# Mutational analysis of an antibody Fv against a DUF2442 domain

The target was a DUF2442 domain-containing protein from Acetobacteraceae.

Target sequence (residues cited without a prefix): MIEEQRITGAHMAPGYRLHLTFADGAQGVVDLAPLVARGKVYRAIEAAPGAFRLVFDGTAIEWPDGAGDVVDFCADALRMQMVPARAAAE

Starting Fv (heavy chain H: and light chain L:, each numbered sequentially): VH: EVQLVESGGGLVQPGGSLRLSCAASGFTFSYSMMHWVRQAPGKGLEWIGEIFPPLDKSNVHEKFKDRFTISVDKAKNSAYLQMNSLRAEDTAVYYCTRILFGQTPAPDFDVWGQGTLVTVSS VL: DIQLTQSPSSLSASVGDRVTITCRASESVKRHPYYRLQWYQQKPGKAPKLLIYAGSKLQSGVPSRFSGSGSGTDFTLTISSLQPEDFATYYCQQYLKPRTFGQGTKLEIK

Here is the predicted structure of the unmutated complex.
Amino acid sequence: MIEEQRITGAHMAPGYRLHLTFADGAQGVVDLAPLVARGKVYRAIEAAPGAFRLVFDGTAIEWPDGAGDVVDFCADALRMQMVPARAAAE
Amino acid sequence: EVQLVESGGGLVQPGGSLRLSCAASGFTFSYSMMHWVRQAPGKGLEWIGEIFPPLDKSNVHEKFKDRFTISVDKAKNSAYLQMNSLRAEDTAVYYCTRILFGQTPAPDFDVWGQGTLVTVSS
Amino acid sequence: DIQLTQSPSSLSASVGDRVTITCRASESVKRHPYYRLQWYQQKPGKAPKLLIYAGSKLQSGVPSRFSGSGSGTDFTLTISSLQPEDFATYYCQQYLKPRTFGQGTKLEIK
Repeated sequence: MIEEQRITGAHMAPGYRLHLTFADGAQGVVDLAPLVARGKVYRAIEAAPGAFRLVFDGTAIEWPDGAGDVVDFCADALRMQMVPARAAAE
Repeated sequence: EVQLVESGGGLVQPGGSLRLSCAASGFTFSYSMMHWVRQAPGKGLEWIGEIFPPLDKSNVHEKFKDRFTISVDKAKNSAYLQMNSLRAEDTAVYYCTRILFGQTPAPDFDVWGQGTLVTVSS
Repeated sequence: DIQLTQSPSSLSASVGDRVTITCRASESVKRHPYYRLQWYQQKPGKAPKLLIYAGSKLQSGVPSRFSGSGSGTDFTLTISSLQPEDFATYYCQQYLKPRTFGQGTKLEIK
């Protein structure tokens, strides 16, 4: 079947390491530190790393950008970037 | 027991100033956007602006930018609306509300304060 | 700014009636894949209460007689079988910045 990526759980760990769980049970970590280092809109993630929410039934995750909008990431893109948490599953 | 409590309303003459306060409790203040919305008697809701406390960054509607400012005191978990050069049409109940981020899901503007009345009259 | 125009401004209806309130935006409120439009109920002397978010999704704890639909610039709030507690004013609101509200629709129960 065509599978739409849906995040069902998210946790920000120290060092801007975003731990994700997807609806199919897959788990992994996305390193956001490079984006945070760019500054600009990503200053919102630096200021409050845990101040995100899952939106659109988990197909995106967003932080407020401090200018009345959001910094968001598509779940599909995060799934492609994440490092699987196989060691954590052991 | 999430609570938002507005205060500081009252009677003021045209041209005067007031500062409204919104004290927040029961949630992580730094995971929220704090908003001000007003409602004139018998009228609809009007969004004034917002502030994101971690960045101390506010966004005030163009209609109010020259007279109203929004600020926070993170240590007190409080947001403020400073209103200057008040006019009769600013007479309204002023509400604070929130958008909560973080792992606890909540819809936008899920909790509102009771409102504080500002009356601008000569 | 995105202007929201509600229709009608007021209406009277009987318990059990199907009621429809519309909200027209001056431009699209879509941020793919969802619409950034909400509906609120406000009773006299009370703060607004969220009913519908993302154009059509029912808020937790809201009775299923409330529903939202629409696309693009045209949105509808429907109450399928009006109850006495539904006497209130209803607002649409868009949250594609800056945020704006419709002017409200006052619903009176006959």

All structures and binding outcomes were predicted, with no affinity measurements behind them.

## Trial 1

H:G102R replaced a CDR-H3 glycine that hydrogen-bonded to F52, backbone to backbone, and L:Y34W replaced a CDR-L1 tyrosine that lay against F56 and bonded to its backbone. When both were introduced, the predicted complex was weaker, and the starting Fv remained the working design. The variant could not be placed reliably; either larger side chain may have crowded the interface.

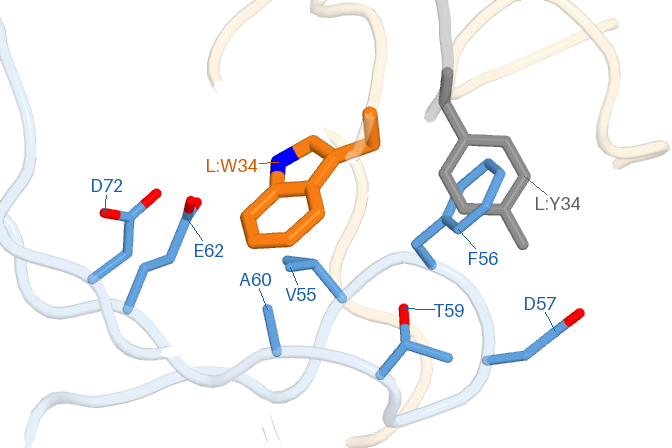
L:Y34W near F56 and T59, with the old side chain in gray, the new in orange and target residues in blue. Dashes in these pictures mark polar contacts in a single prediction; some don't hold up in repeat predictions, and the text doesn't count them.

## Trial 2

H:F101L and H:Q103D altered CDR-H3, where the phenylalanine touched A51, F52, R53 and P64 and the glutamine only grazed A10–M12 and F52. The binding prediction improved, and both mutations were kept. In a shifted pose, H:L101 retained only R53, while H:D103 met G9, A10 and L54 and hydrogen-bonded to the A10 backbone. The short carboxylate plausibly suited this strand, though the smaller leucine may also have allowed the repositioning.

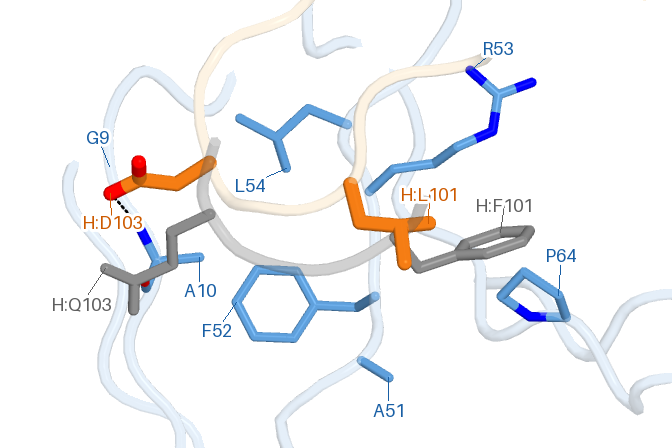
H:F101L and H:Q103D with G9, A10, F52, R53 and L54.

## Trial 3

H:I99V shortened a residue resting on R53, and L:Y35H changed one at the fringe of F56. With these mutations, the target was expected to be held more tightly, and both entered the working design. Each position kept its contact, while framework residue L:Y53 gained a hydrogen bond to D57 and L:Y34 lost touch with A60. The benefit may have been indirect.

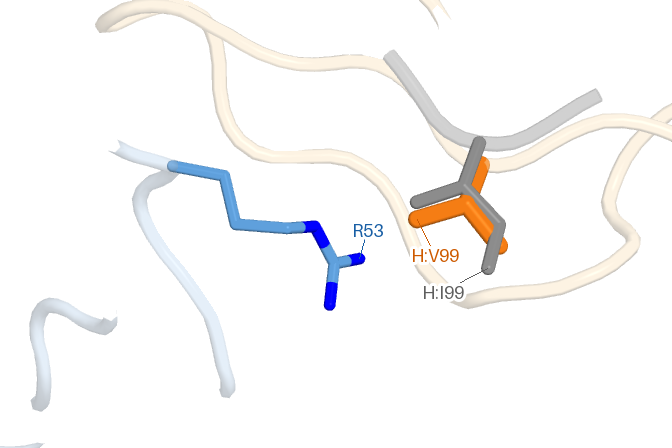
H:I99V beside R53.

## Trial 4

L:Y34F removed the hydroxyl from a tyrosine that now bonded to E4 and T59 and leaned on F56 and T59. L:P98R replaced a CDR-L3 proline with no stable contact. Predicted binding worsened, and neither was retained. The phenyl ring kept its packing but lost the hydrogen bonds, and the arginine only brushed G68. Their separate effects were unresolved.

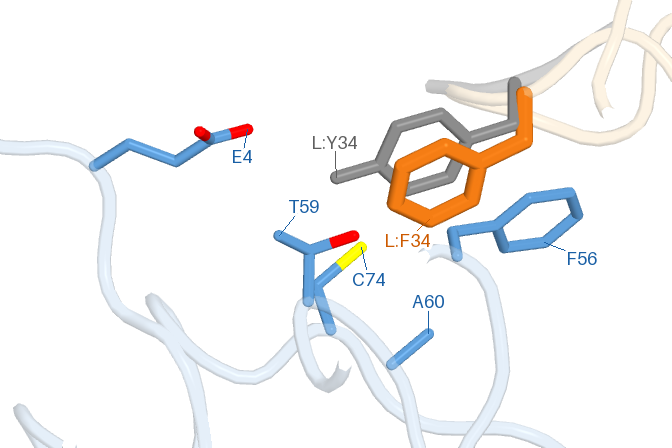
L:Y34F with E4, F56 and T59.

## Trial 5

H:V99L enlarged the residue against R53. H:L101F and H:D103Q restored the starting residues where leucine touched R53 and aspartate engaged G9, A10 and L54. According to the model, these mutations probably impaired recognition severely, and they were discarded. H:F101 regained its broad contacts, but H:Q103 lost the A10 bond and H:L99 scarcely reached R53. Wider coverage at H:101 apparently could not offset these losses.

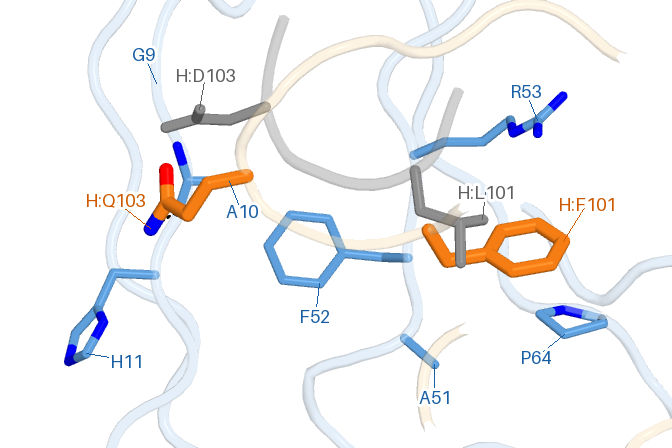
H:L101F and H:D103Q with A10, F52, R53 and P64.

## Trial 6

H:F52Q replaced a CDR-H2 ring covering A51, P64 and G66. H:V99Q and H:D108Q replaced two partners of R53, one nonpolar and one salt-bridged. The variant was predicted to fall far short of the working design and was dropped. No dependable pose emerged. Glutamine probably substituted poorly for the hydrophobic surfaces, the negative charge, or both.

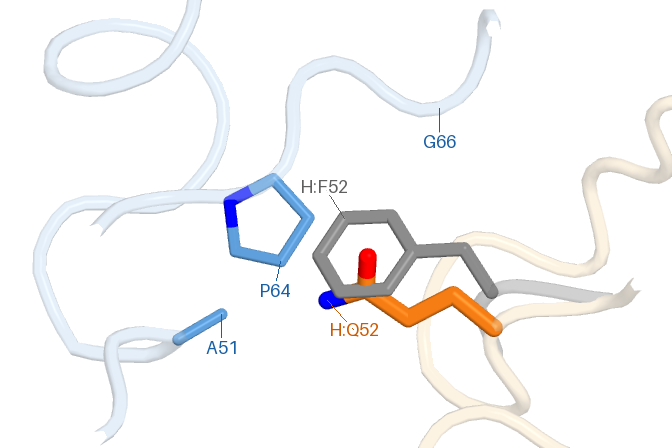
H:F52Q beside A51, P64 and G66, with the variant overlaid on the earlier design's pose.

## Trial 7

H:P53I changed a CDR-H2 residue without lasting target contact, H:A106N changed one lying loosely near R53 and L54, and L:Y34F again removed the hydroxyl bonded to E4 and T59. The modelled complex was tighter, and all three were carried forward. H:I53 remained off the target, H:N106 bonded to R53 through its backbone, and L:F34 covered F56, T59 and A60. H:L101 also reached A51 and F52. CDR-H3 may have become better seated, but no mutation was isolated; the hydroxyl was evidently dispensable in this combination.

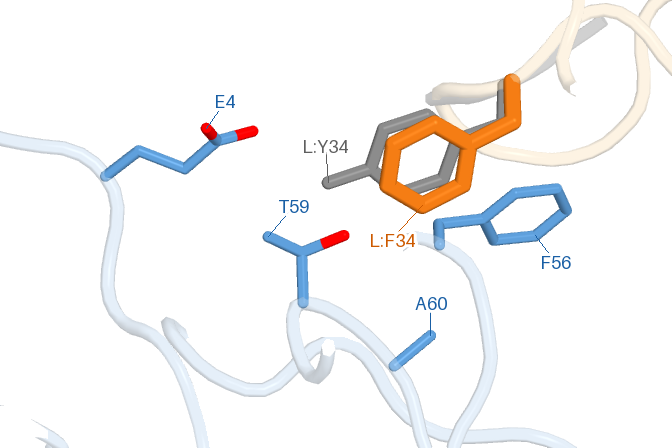
L:Y34F with E4, F56, T59 and A60.

## Trial 8

H:P54G removed a contact with A51, H:G102Y replaced the glycine paired with the F52 and L54 backbones, and L:R31Q neutralized an arginine engaging D69 and V70. Computed binding weakened greatly, and the working design stood. The variant's placement was uncertain. A ring at H:102 could have obstructed backbone pairing, although the lost proline and salt bridge were also plausible causes.

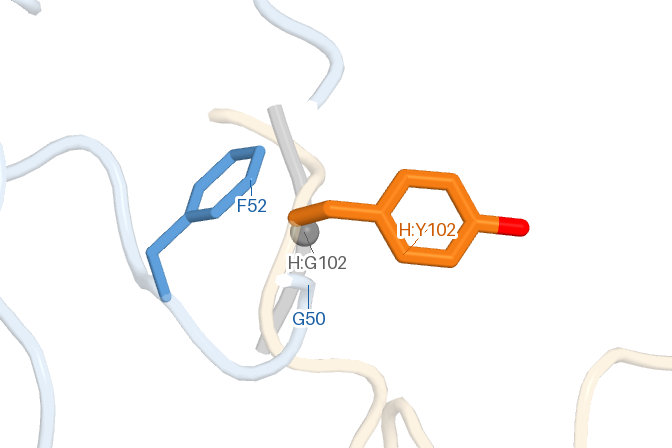
H:G102Y near G50 and F52.

## Trial 9

H:M33L changed a CDR-H1 residue against P64, and L:P98R again replaced the noncontacting proline. The target was expected to be held about equally tightly, so the working design was unchanged. Leucine preserved the P64 contact, suggesting that either nonpolar side chain sufficed, while the arginine again merely skimmed G68.

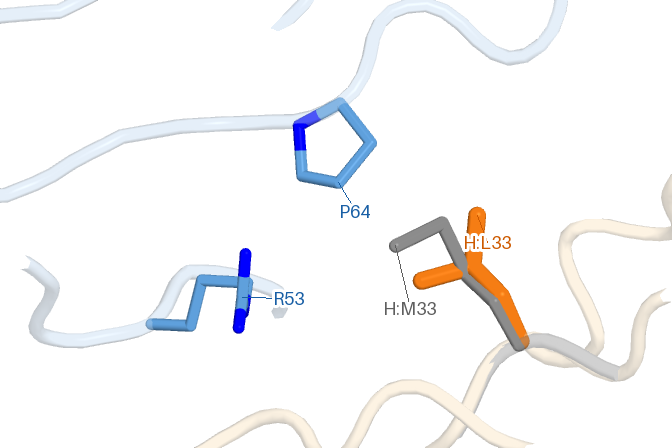
H:M33L near R53 and P64.

## Trial 10

H:L55P replaced a leucine against A47 and A48, and H:D103K reversed the charge of the residue bonded to A10. Predicted binding worsened sharply, and both were rejected. The complex had no well-defined arrangement. Lysine cannot accept a hydrogen bond through its side chain as aspartate can, and proline may have distorted CDR-H2.

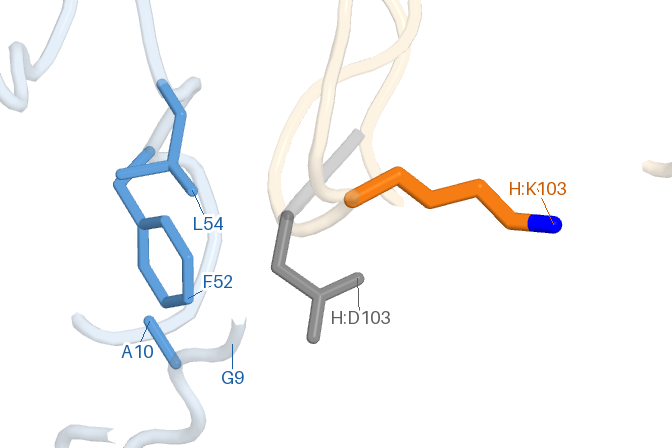
H:D103K with G9, A10, F52 and L54.

## Trial 11

H:Y31N replaced a tyrosine that covered G50 and A51 and bonded to the G50 backbone. H:F52R replaced the ring over A51, P64 and G66. The model suggested greatly impaired recognition, and neither was kept. H:N31 made no persistent contact, and H:R52 held only P64, adding a bond to its backbone. Nearby bonds to D65 and A67 disappeared. These small target residues probably offered a shallow surface better covered by aromatic rings.

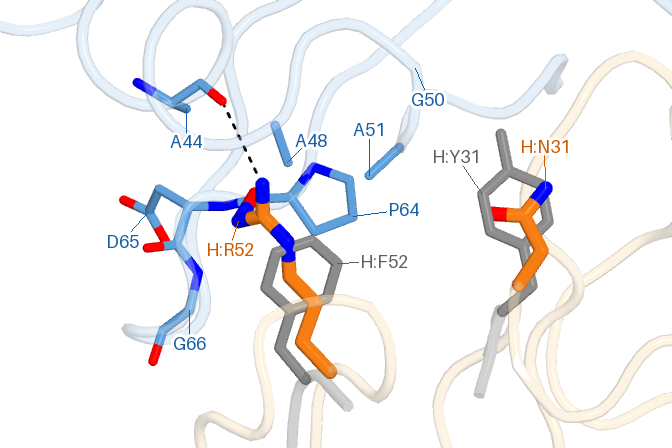
H:F52R and H:Y31N with G50, A51, P64 and G66.

## Trial 12

H:K57T shortened a lysine that touched G66 and bonded to the D65 backbone. H:L101D placed a charge where leucine met A51, F52, R53 and P64. In the prediction, the variant greatly underperformed the working design, and it was set aside. No credible binding mode was found. Despite the neighboring R53, burying a carboxylate in this largely nonpolar patch was probably costly, and threonine may have fallen short of D65.

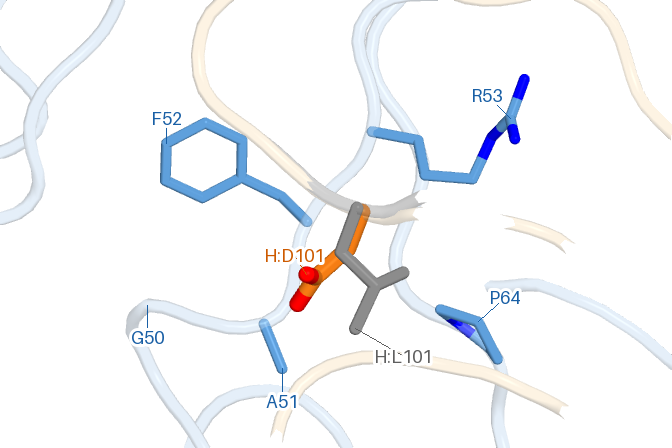
H:L101D with A51, F52, R53 and P64.

## Trial 13

H:N59V replaced an asparagine bonded to the A67 backbone, and H:V99G removed a side chain supporting R53. The predicted complex was much weaker, and the pair was not adopted. H:V59 touched A67 without bonding, and H:G99 hardly met R53. The backbone bonds from H:L100 and H:N106 to R53 were lost despite new light-chain contacts, suggesting that valine had helped position CDR-H3.

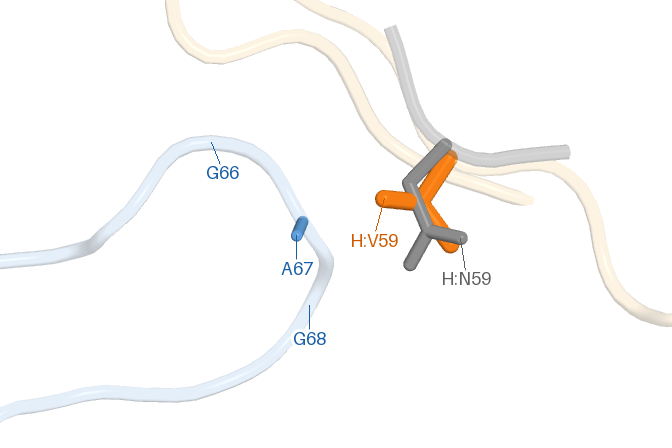
H:N59V beside G66, A67 and G68.

## Trial 14

H:G102R again replaced the backbone-pairing glycine, while H:N106S changed a residue whose backbone bonded to R53. Computed binding weakened markedly, and both were discarded. The new residues made only glancing contacts, and H:D103 lost G9 and A10. Together with trials 1 and 8, this suggested little room for bulk at H:102, although that position was never mutated alone.

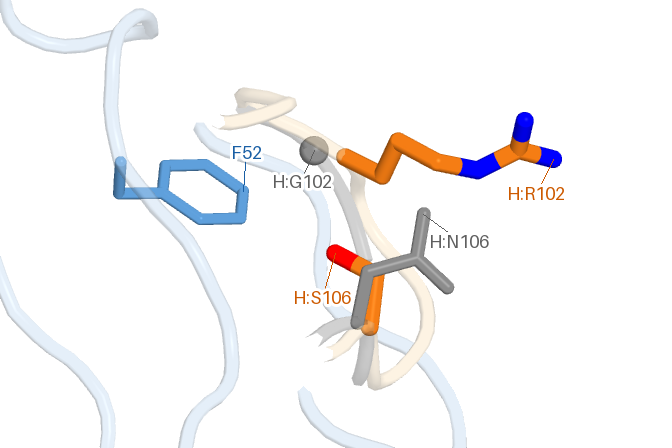
H:G102R and H:N106S near F52.

## Trial 15

L:R36P replaced an arginine that touched F56 and formed salt bridges with E62 and D72. L:Y53F removed a hydroxyl from a residue now only marginally near D57. The target was expected to be held about as tightly, and neither was adopted. L:P36 retained F56, while L:F53 had no stable contact. L:R31 switched from D69 to E62, perhaps compensating for the missing charge.

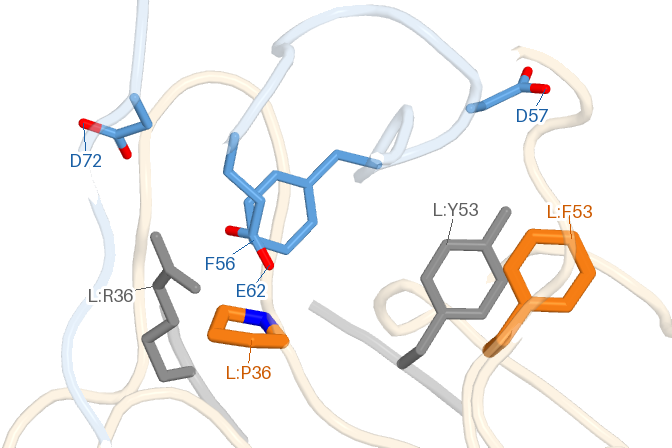
L:R36P and L:Y53F with F56, D57, E62 and D72.

## The final design and what the target favors

The best design overall arose in trial 7. It carried H:P53I, H:I99V, H:F101L, H:Q103D, H:A106N, L:Y34F and L:Y35H, and was predicted to bind far better than the starting Fv, with a confidently modelled interface.

Final sequence: VH: EVQLVESGGGLVQPGGSLRLSCAASGFTFSYSMMHWVRQAPGKGLEWIGEIFIPLDKSNVHEKFKDRFTISVDKAKNSAYLQMNSLRAEDTAVYYCTRVLLGDTPNPDFDVWGQGTLVTVSS VL: DIQLTQSPSSLSASVGDRVTITCRASESVKRHPFHRLQWYQQKPGKAPKLLIYAGSKLQSGVPSRFSGSGSGTDFTLTISSLQPEDFATYYCQQYLKPRTFGQGTKLEIK

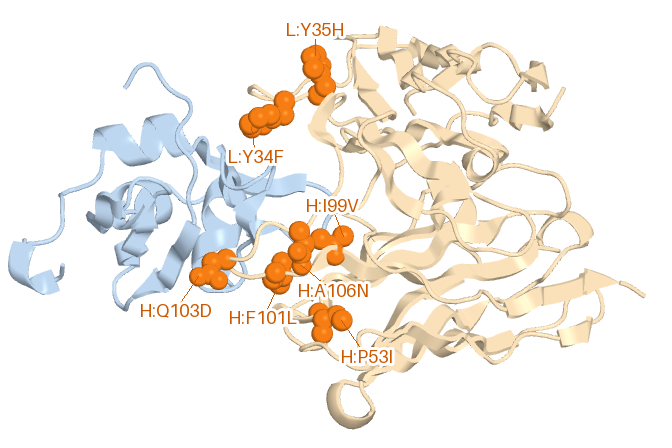
The final complex, with the target pale blue, the binder pale orange and side chains differing from the start as orange spheres.

The predictions favored CDR-H3 lying close along F52–L54, with glycine at H:102 for backbone pairing, leucine at H:101 and aspartate at H:103 to reach A10. R53 was central, meeting a compact valine at H:99, the H:D108 carboxylate and the backbones of H:L100 and H:N106.

Around this core, the favored design placed aromatic rings at H:31 and H:52 over G50, A51, P64 and G66, and hydrogen-bonding side chains at H:57 and H:59 against the D65–A67 loop. Nonpolar residues at H:33, H:55 and L:34 covered P64, A47–A48 and F56, respectively. Light-chain arginines faced acidic E62, D69 and D72, though L:R36 appeared replaceable.

Since mutations were always combined, individual assignments remained inferences. The predictions argued against bulk at H:102, charge at H:101, long polar side chains at H:103, loss of the heavy-chain aromatic cover, and removal of the support around R53.